# Side-chain swaps in a minibinder against peptide deformylase

This site posed a problem of mixed chemistry. Leucine, isoleucine and proline side chains lay among aspartates, serines and loop backbone, so a binder had to cover nonpolar surface without leaving the neighboring polar groups short of partners. The target was peptide deformylase from Actinomycetota, an enzyme that removes the formyl group from newly made proteins. Every structure and binding effect described here was computed, and none was measured.

Target sequence: MSLLEVVTLPGEILSRKASQIAEIDDQIRDLAASMVELMYNSPGCVGLAANQVGRSESLFVLDVSSHKKTTTGHGLVVMLNPELIHVSDLETMREGCMSVPDLTGDVKRARSIVVRGQDLTGQAAVFETDGFEARAFQHEIDHLNGLLFIDRVDSPSGLHQRRRYL

Starting binder, 67 residues: RRLTEEELEAIIEDEEFSRRYPILKSLIEAADRGDESAMREYKRIMGKLTSAELLAVVLLMEEEAAR

Structure prediction before any mutation:
Amino acid sequence: MSLLEVVTLPGEILSRKASQIAEIDDQIRDLAASMVELMYNSPGCVGLAANQVGRSESLFVLDVSSHKKTTTGHGLVVMLNPELIHVSDLETMREGCMSVPDLTGDVKRARSIVVRGQDLTGQAAVFETDGFEARAFQHEIDHLNGLLFIDRVDSPSGLHQRRRYL
Amino acid sequence: RRLTEEELEAIIEDEEFSRRYPILKSLIEAADRGDESAMREYKRIMGKLTSAELLAVVLLMEEEAAR
Repeated sequence: MSLLEVVTLPGEILSRKASQIAEIDDQIRDLAASMVELMYNSPGCVGLAANQVGRSESLFVLDVSSHKKTTTGHGLVVMLNPELIHVSDLETMREGCMSVPDLTGDVKRARSIVVRGQDLTGQAAVFETDGFEARAFQHEIDHLNGLLFIDRVDSPSGLHQRRRYL
Repeated sequence: RRLTEEELEAIIEDEEFSRRYPILKSLIEAADRGDESAMREYKRIMGKLTSAELLAVVLLMEEEAAR
């Protein structure tokens, strides 16, 4: 079924670590395609992790090209089994997430990262990225580790009422 | 998403929420001062709330701080 729905707090799967993908089959390809479709059909959404749609696979999709402050980027990214291998230059910025529909938070993340994983063909993929795209990668990788942006807020006073996006 | 004032009022007036709120407020204030064990306990409880309930905690604390 290609129709996916977003899981919101307190959905248990949001706090589980994703399972590594050993074999890329049609189910994984179909899941990725459905996640991409959901991401593009969701106003303001630049990334989506599999556990946000009720799946346990270590997979996310991301495209920050619609974001006004993005100066560079890799366009549509579909990444399996991602791992951050380098981070630097911490910066605090406001984040929101469809799985936490009522709040935003001030989250400290690296401005520059190197991340590795695999693409849908199973080939190794390595991204060096910065800025908003780097933040989006870290946000999605956190989902796959069972973490939400609210877990990263340095102080609970850094949680705020979400302004309307739609 | 948008929450209605009625939904927020129902959460705030709930007996269970009213009993837990002072405890959550104390944990949040301690975590804001750097108490790591308060932060851990706050995060444990936070994961069991709906986002609407968590927003209600934030709004109540903001309202009280504005006095």

In the starting model, binder helix 4 lay against the target's Val100 to Leu103 stretch, Leu159 and Gln161. Helix 3 met target Ile150 and Asp151, and helices 2 and 3 both touched target Pro156.

## 1. Ala52 to Leu and Leu54 to Val

These helix 4 swaps were together predicted to be strongly deleterious. The backbone of Ala52 had hydrogen-bonded to target Asp102, and Leu54 had rested on target Leu103. The variant could not be placed reliably. A shorter valine may have fallen short of Leu103, but neither swap was tested alone.

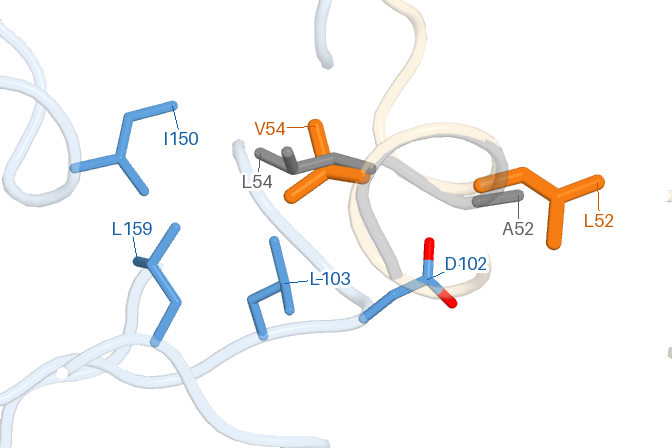
Ala52 to Leu and Leu54 to Val laid onto the earlier pose, with old side chains gray, new ones orange, and target Asp102, Leu103, Ile150 and Leu159 blue. Here and below, any dashes link polar atoms that lie close in one sampled model; a bond that most other predictions lack is treated as absent in the text.

## 2. Ile28 to Lys and Leu49 to Val

The pair was predicted to be neutral and was not kept. On helix 2, Lys28 covered target Pro156 as isoleucine had, plausibly with its hydrocarbon stem. Loop position 49 still only grazed target Leu9 and Pro10. New contacts elsewhere, including a salt bridge from binder Arg1 to target Asp102, brought no net gain.

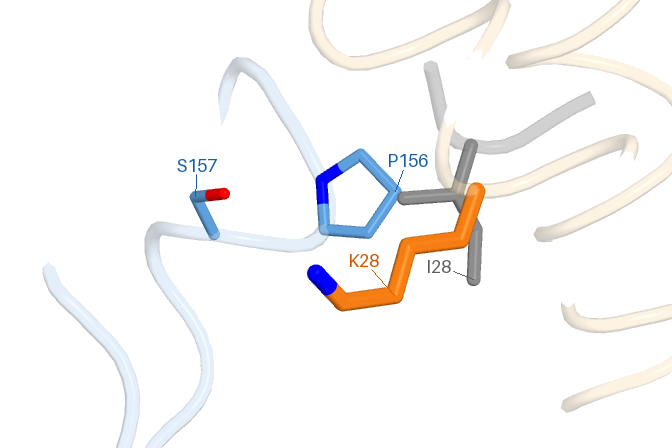
Ile28 to Lys, with target Pro156 and Ser157.

## 3. Lys43 to Asp

The calculation strongly disfavored this charge reversal on helix 3. Lys43 had donated a hydrogen bond to the backbone of target Asp151, and the variant had no dependable pose. Aspartate could not supply that bond and was probably also repelled by the nearby acid.

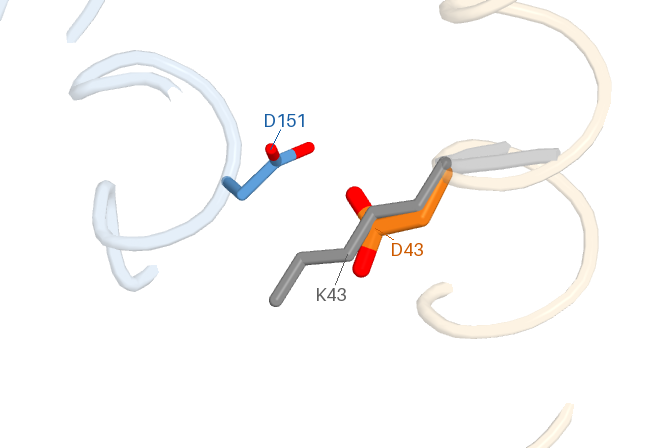
Lys43 to Asp, with target Asp151.

## 4. Tyr42 to Arg

This helix 3 swap was computed to be neutral and was set aside. Tyrosine had leaned on target Pro156, whereas arginine merely brushed target Asp151, Val153 and Asp154. Binder Lys43 moved its hydrogen bond from the target backbone at Asp151 to Gly146. Simply placing a positive charge near the acids seemed insufficient.

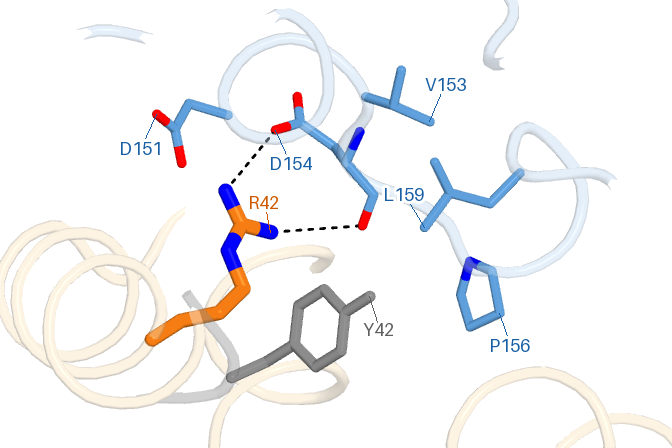
Tyr42 to Arg, with target Asp151, Val153, Asp154 and Pro156.

## 5. Ser51 to Ala and Leu54 to Ile

A large deleterious effect was predicted for this helix 4 pair. Ser51 had fitted against target Val100, Pro101 and Asp102, hydrogen-bonding to the last, while Leu54 had met target Leu103. No trustworthy placement emerged afterward. The missing hydroxyl, the altered branching at position 54, or both could have been responsible.

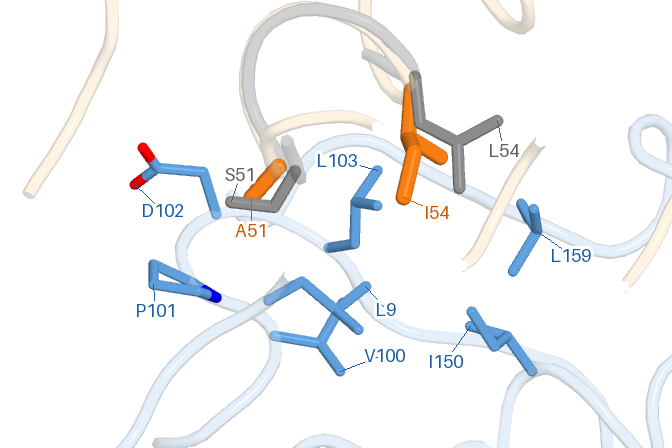
Ser51 to Ala and Leu54 to Ile, with target Val100, Pro101, Asp102 and Leu103.

## 6. Ala52 to Arg and Glu62 to Ile

The predicted effect was neutral, so the starting design remained the running best. On helix 4, Arg52 kept the backbone hydrogen bond to target Asp102 and added a salt bridge, while position 62 lost its faint touch on target Leu159. The new ion pair may have only repaid the cost of shedding water.

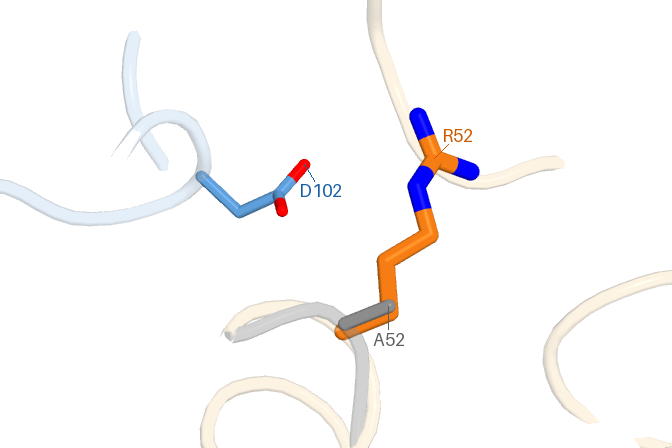
Ala52 to Arg, with target Asp102.

## 7. Gly47 to Arg

This helix 3 swap was predicted to be strongly beneficial, and the variant became the running best. Glycine had scarcely reached target Pro10. Arginine lay against target Leu148 and Asp151, formed a salt bridge with that aspartate, and hydrogen-bonded to target Ser15 and the Leu14 backbone. Binder Ser51 also gained a bond to the backbone of target Asp102. Arginine likely suited this spot because both its nonpolar stem and its charged tip found partners.

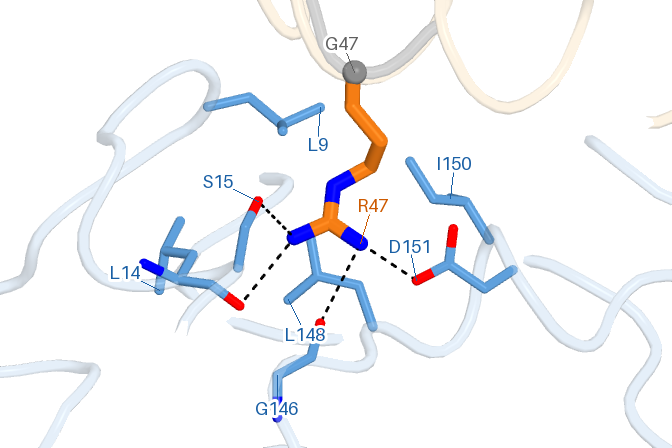
Gly47 to Arg, with target Leu14, Ser15, Leu148 and Asp151.

## 8. Arg2 to Ser

Shortening this loop residue was neutral in the calculation, and Arg2 stayed. Either side chain made only glancing contact with target Arg164, so there was apparently little to lose.

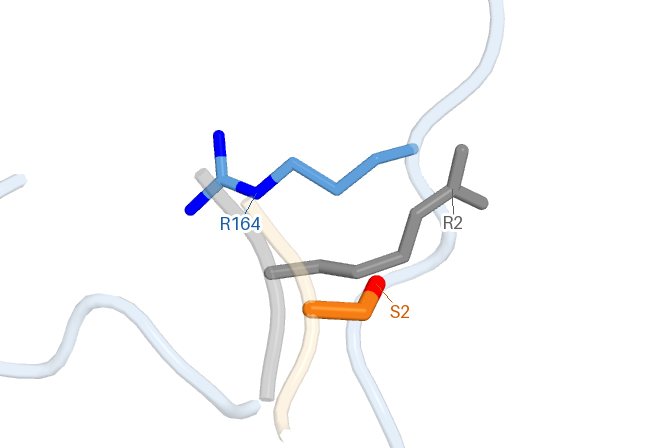
Arg2 to Ser, with target Arg164.

## 9. Arg47 to Met and Ala52 to Tyr

The combination was heavily disfavored by the calculation. Met47 touched target Leu148 and Ile150 but lacked arginine's hydrogen bonds and salt bridge. Tyr52 sat against target Asp102 without the former backbone hydrogen bond, and binder Ser51 lost its bond to that residue's backbone. Lost polar pairing was the likely cause, although the damage could not be divided between the swaps.

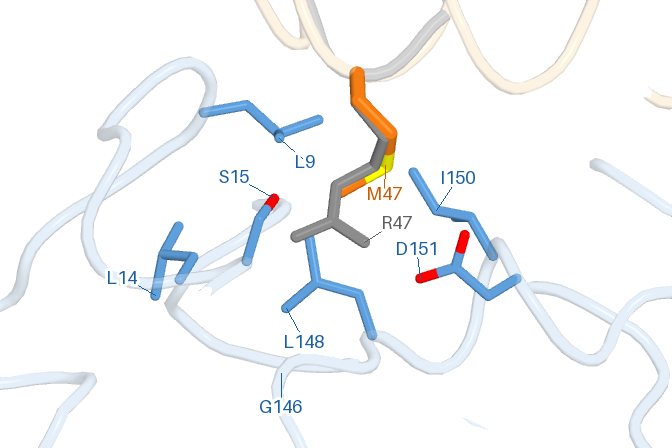
Arg47 to Met, with target Leu14, Ser15, Leu148, Ile150 and Asp151.

## 10. Val58 to Leu

The calculation favored this helix 4 swap, which joined Arg47 in the running best. Both side chains only skimmed target Leu103 and Leu159, so the local contacts did not explain the gain. Elsewhere, binder Asp32, Met39 and Tyr42 picked up contacts with target Pro156, Asp154 and Leu159, respectively, while binder Arg47 and Ser51 lost some packing. The longer side chain may have subtly reseated the binder.

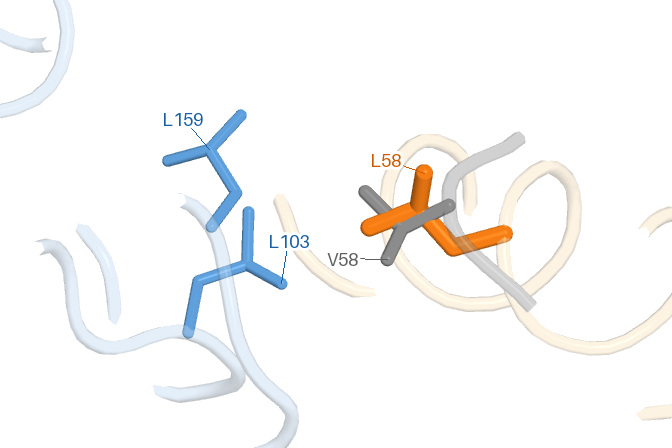
Val58 to Leu, with target Leu103 and Leu159.

## 11. Thr50 to Tyr

This loop swap was predicted to be deleterious and was dropped. Threonine had lightly touched target Leu9 and Pro10, and tyrosine settled onto Pro10. However, the contacts that binder residues 32, 39 and 42 had gained in the previous round disappeared. The ring may have won its local contact at the expense of the wider fit.

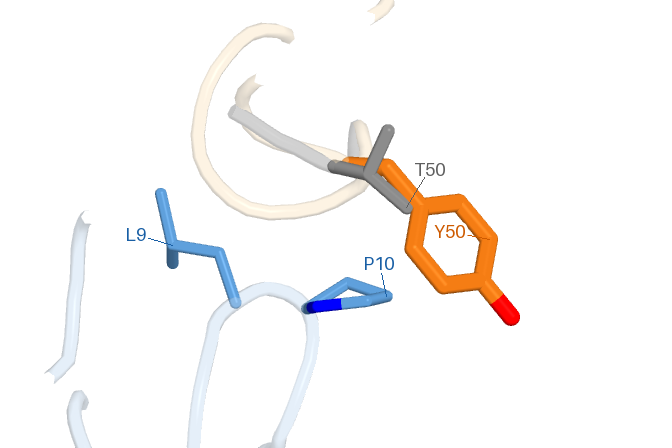
Thr50 to Tyr, with target Leu9 and Pro10.

## 12. Met39 to Leu

A neutral prediction for this helix 3 swap left the running best unchanged. Leucine preserved methionine's contacts with target Ser155 and Pro156 but gave up Asp154. Binder Lys43 gained target Val153 while binder Asp32 lost Pro156, apparently an even trade.

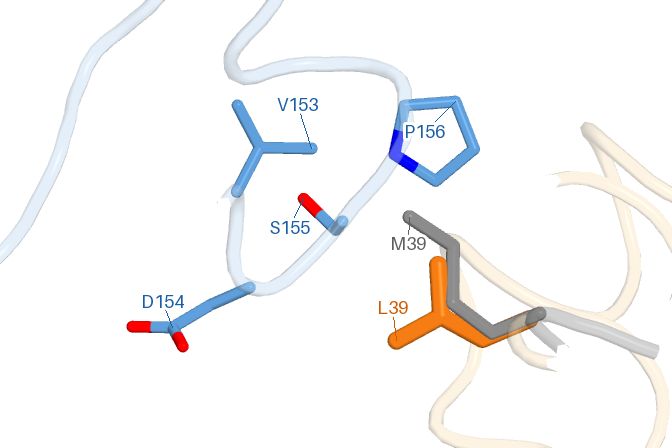
Met39 to Leu, with target Val153, Asp154, Ser155 and Pro156.

## 13. Met39 to Leu and Tyr42 to Phe

Together these swaps were predicted to be beneficial, and both were carried forward. Leu39 behaved as before, Phe42 retained tyrosine's contacts with target Pro156 and Leu159, and binder Arg47 regained its packing against target Asp151. Since Leu39 alone had been neutral, the comparison pointed to Phe42, at least alongside Leu39. Removing the hydroxyl may have made the ring easier to bury against nonpolar neighbors.

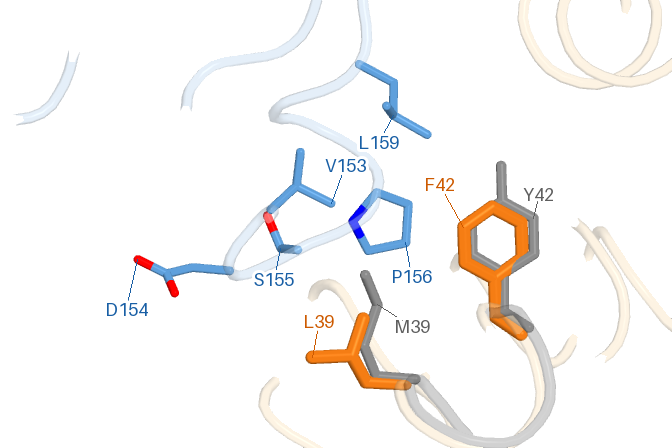
Met39 to Leu and Tyr42 to Phe, with target Ser155, Pro156 and Leu159.

## 14. Leu3 to Ile

This swap in the N-terminal loop was predicted to be neutral and was not adopted. Leucine had no persistent target contact in the running best, and isoleucine only grazed target Asp102 and Gln161.

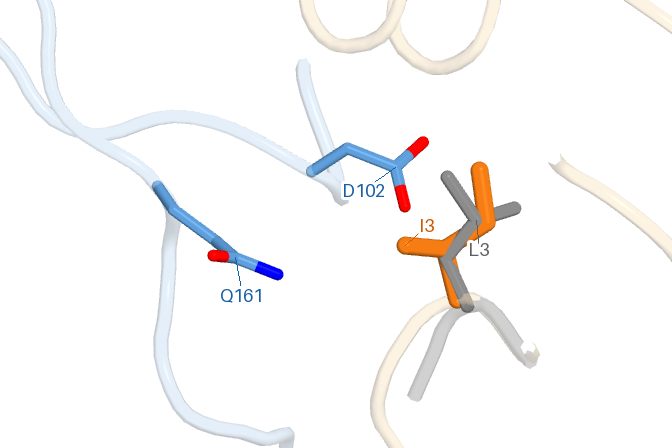
Leu3 to Ile, with target Asp102 and Gln161.

## 15. Arg2 to Met

The calculation neither favored nor disfavored methionine, so arginine remained. Arg2 by then rested on target Tyr165, whereas Met2 brushed target Gln161 and Arg164. The tyrosine contact appeared dispensable.

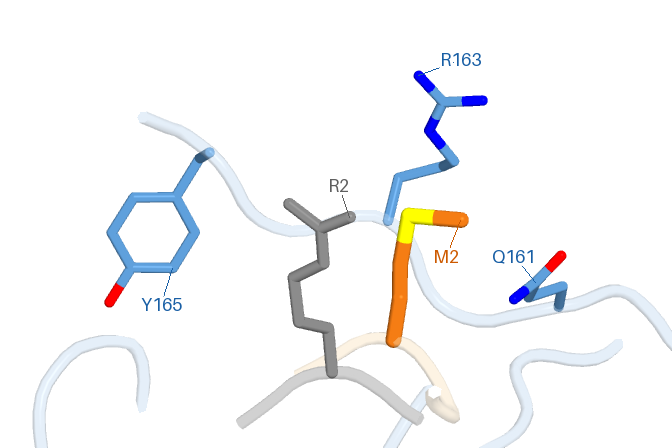
Arg2 to Met, with target Gln161, Arg163 and Tyr165.

## 16. Arg2 to Ser and Asp32 to Asn

These swaps were jointly computed to be neutral, and neither was kept. Ser2 exchanged target Tyr165 for faint contacts with target Gln161, Arg162 and Arg164. On helix 2, Asn32 maintained aspartate's hydrogen bond to the backbone of target Ser157 and added contact with Pro156. That bond apparently did not require a negative charge.

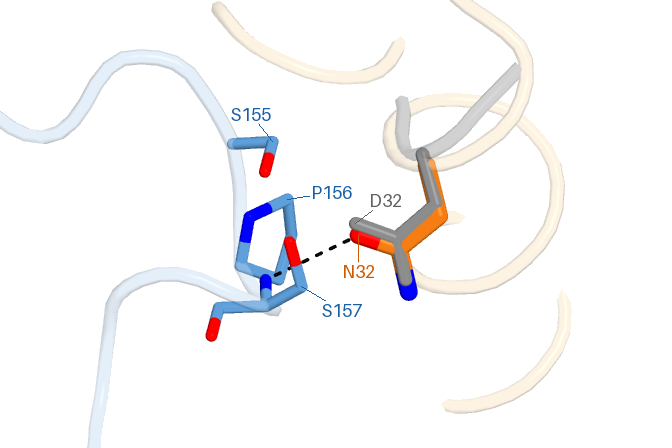
Asp32 to Asn, with target Ser155, Pro156 and Ser157.

## 17. Arg1 to Glu

Reversing the first residue's charge was predicted to be neutral, and the running best stood. Arg1 had lacked a stable partner, while Glu1 hydrogen-bonded to target Arg164 through its own backbone, an interaction that did not call for an acidic side chain.

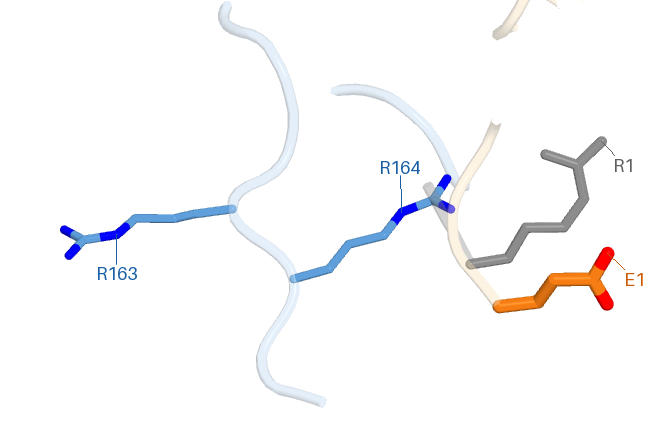
Arg1 to Glu, with target Arg163 and Arg164.

## The resulting design

The overall best came from round 13 and carried Met39 to Leu, Tyr42 to Phe, Gly47 to Arg and Val58 to Leu. The calculation strongly favored it over the start and modelled its interface with confidence.

Final sequence: RRLTEEELEAIIEDEEFSRRYPILKSLIEAADRGDESALREFKRIMRKLTSAELLAVLLLMEEEAAR

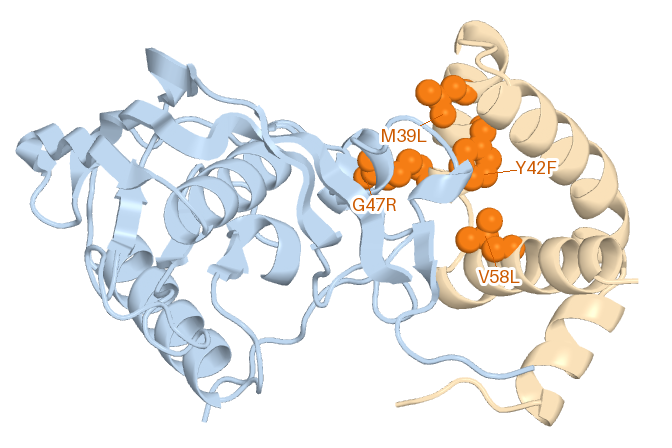
The whole final complex, with the target pale blue, the binder pale orange, and side chains that differ from the start as orange spheres.

## What the predictions favored

On helix 3, the predictions favored long, positively charged hydrogen-bond donors. Binder Arg47 gave the largest gain and, in the final model, crossed target Leu148 and Ile150, paired with Asp151, and bonded to Ser15 and the backbones of Leu14 and Gly146. Binder Lys43 bonded to the target backbone at Asp151 and Val153.

Nonpolar side chains carried much of the rest. Binder Ile28, Ala31, Leu39 and Phe42 surrounded target Pro156, and binder Met46 covered target Ile150. Binder Leu54 and Leu55 met target Leu103, while binder Phe42 and Leu58 met target Leu159. Beside that patch, binder Ser51 and the backbone of Ala52 supplied hydrogen bonds to target Asp102.

Swaps at the binder's first three residues made little predicted difference. The calculations argued against aspartate at binder position 43 and a bulky ring at 50. With less certainty, because those swaps came in pairs, they also argued against beta-branched residues at 54 and against giving up the polar bonds made at 47, 51 and 52.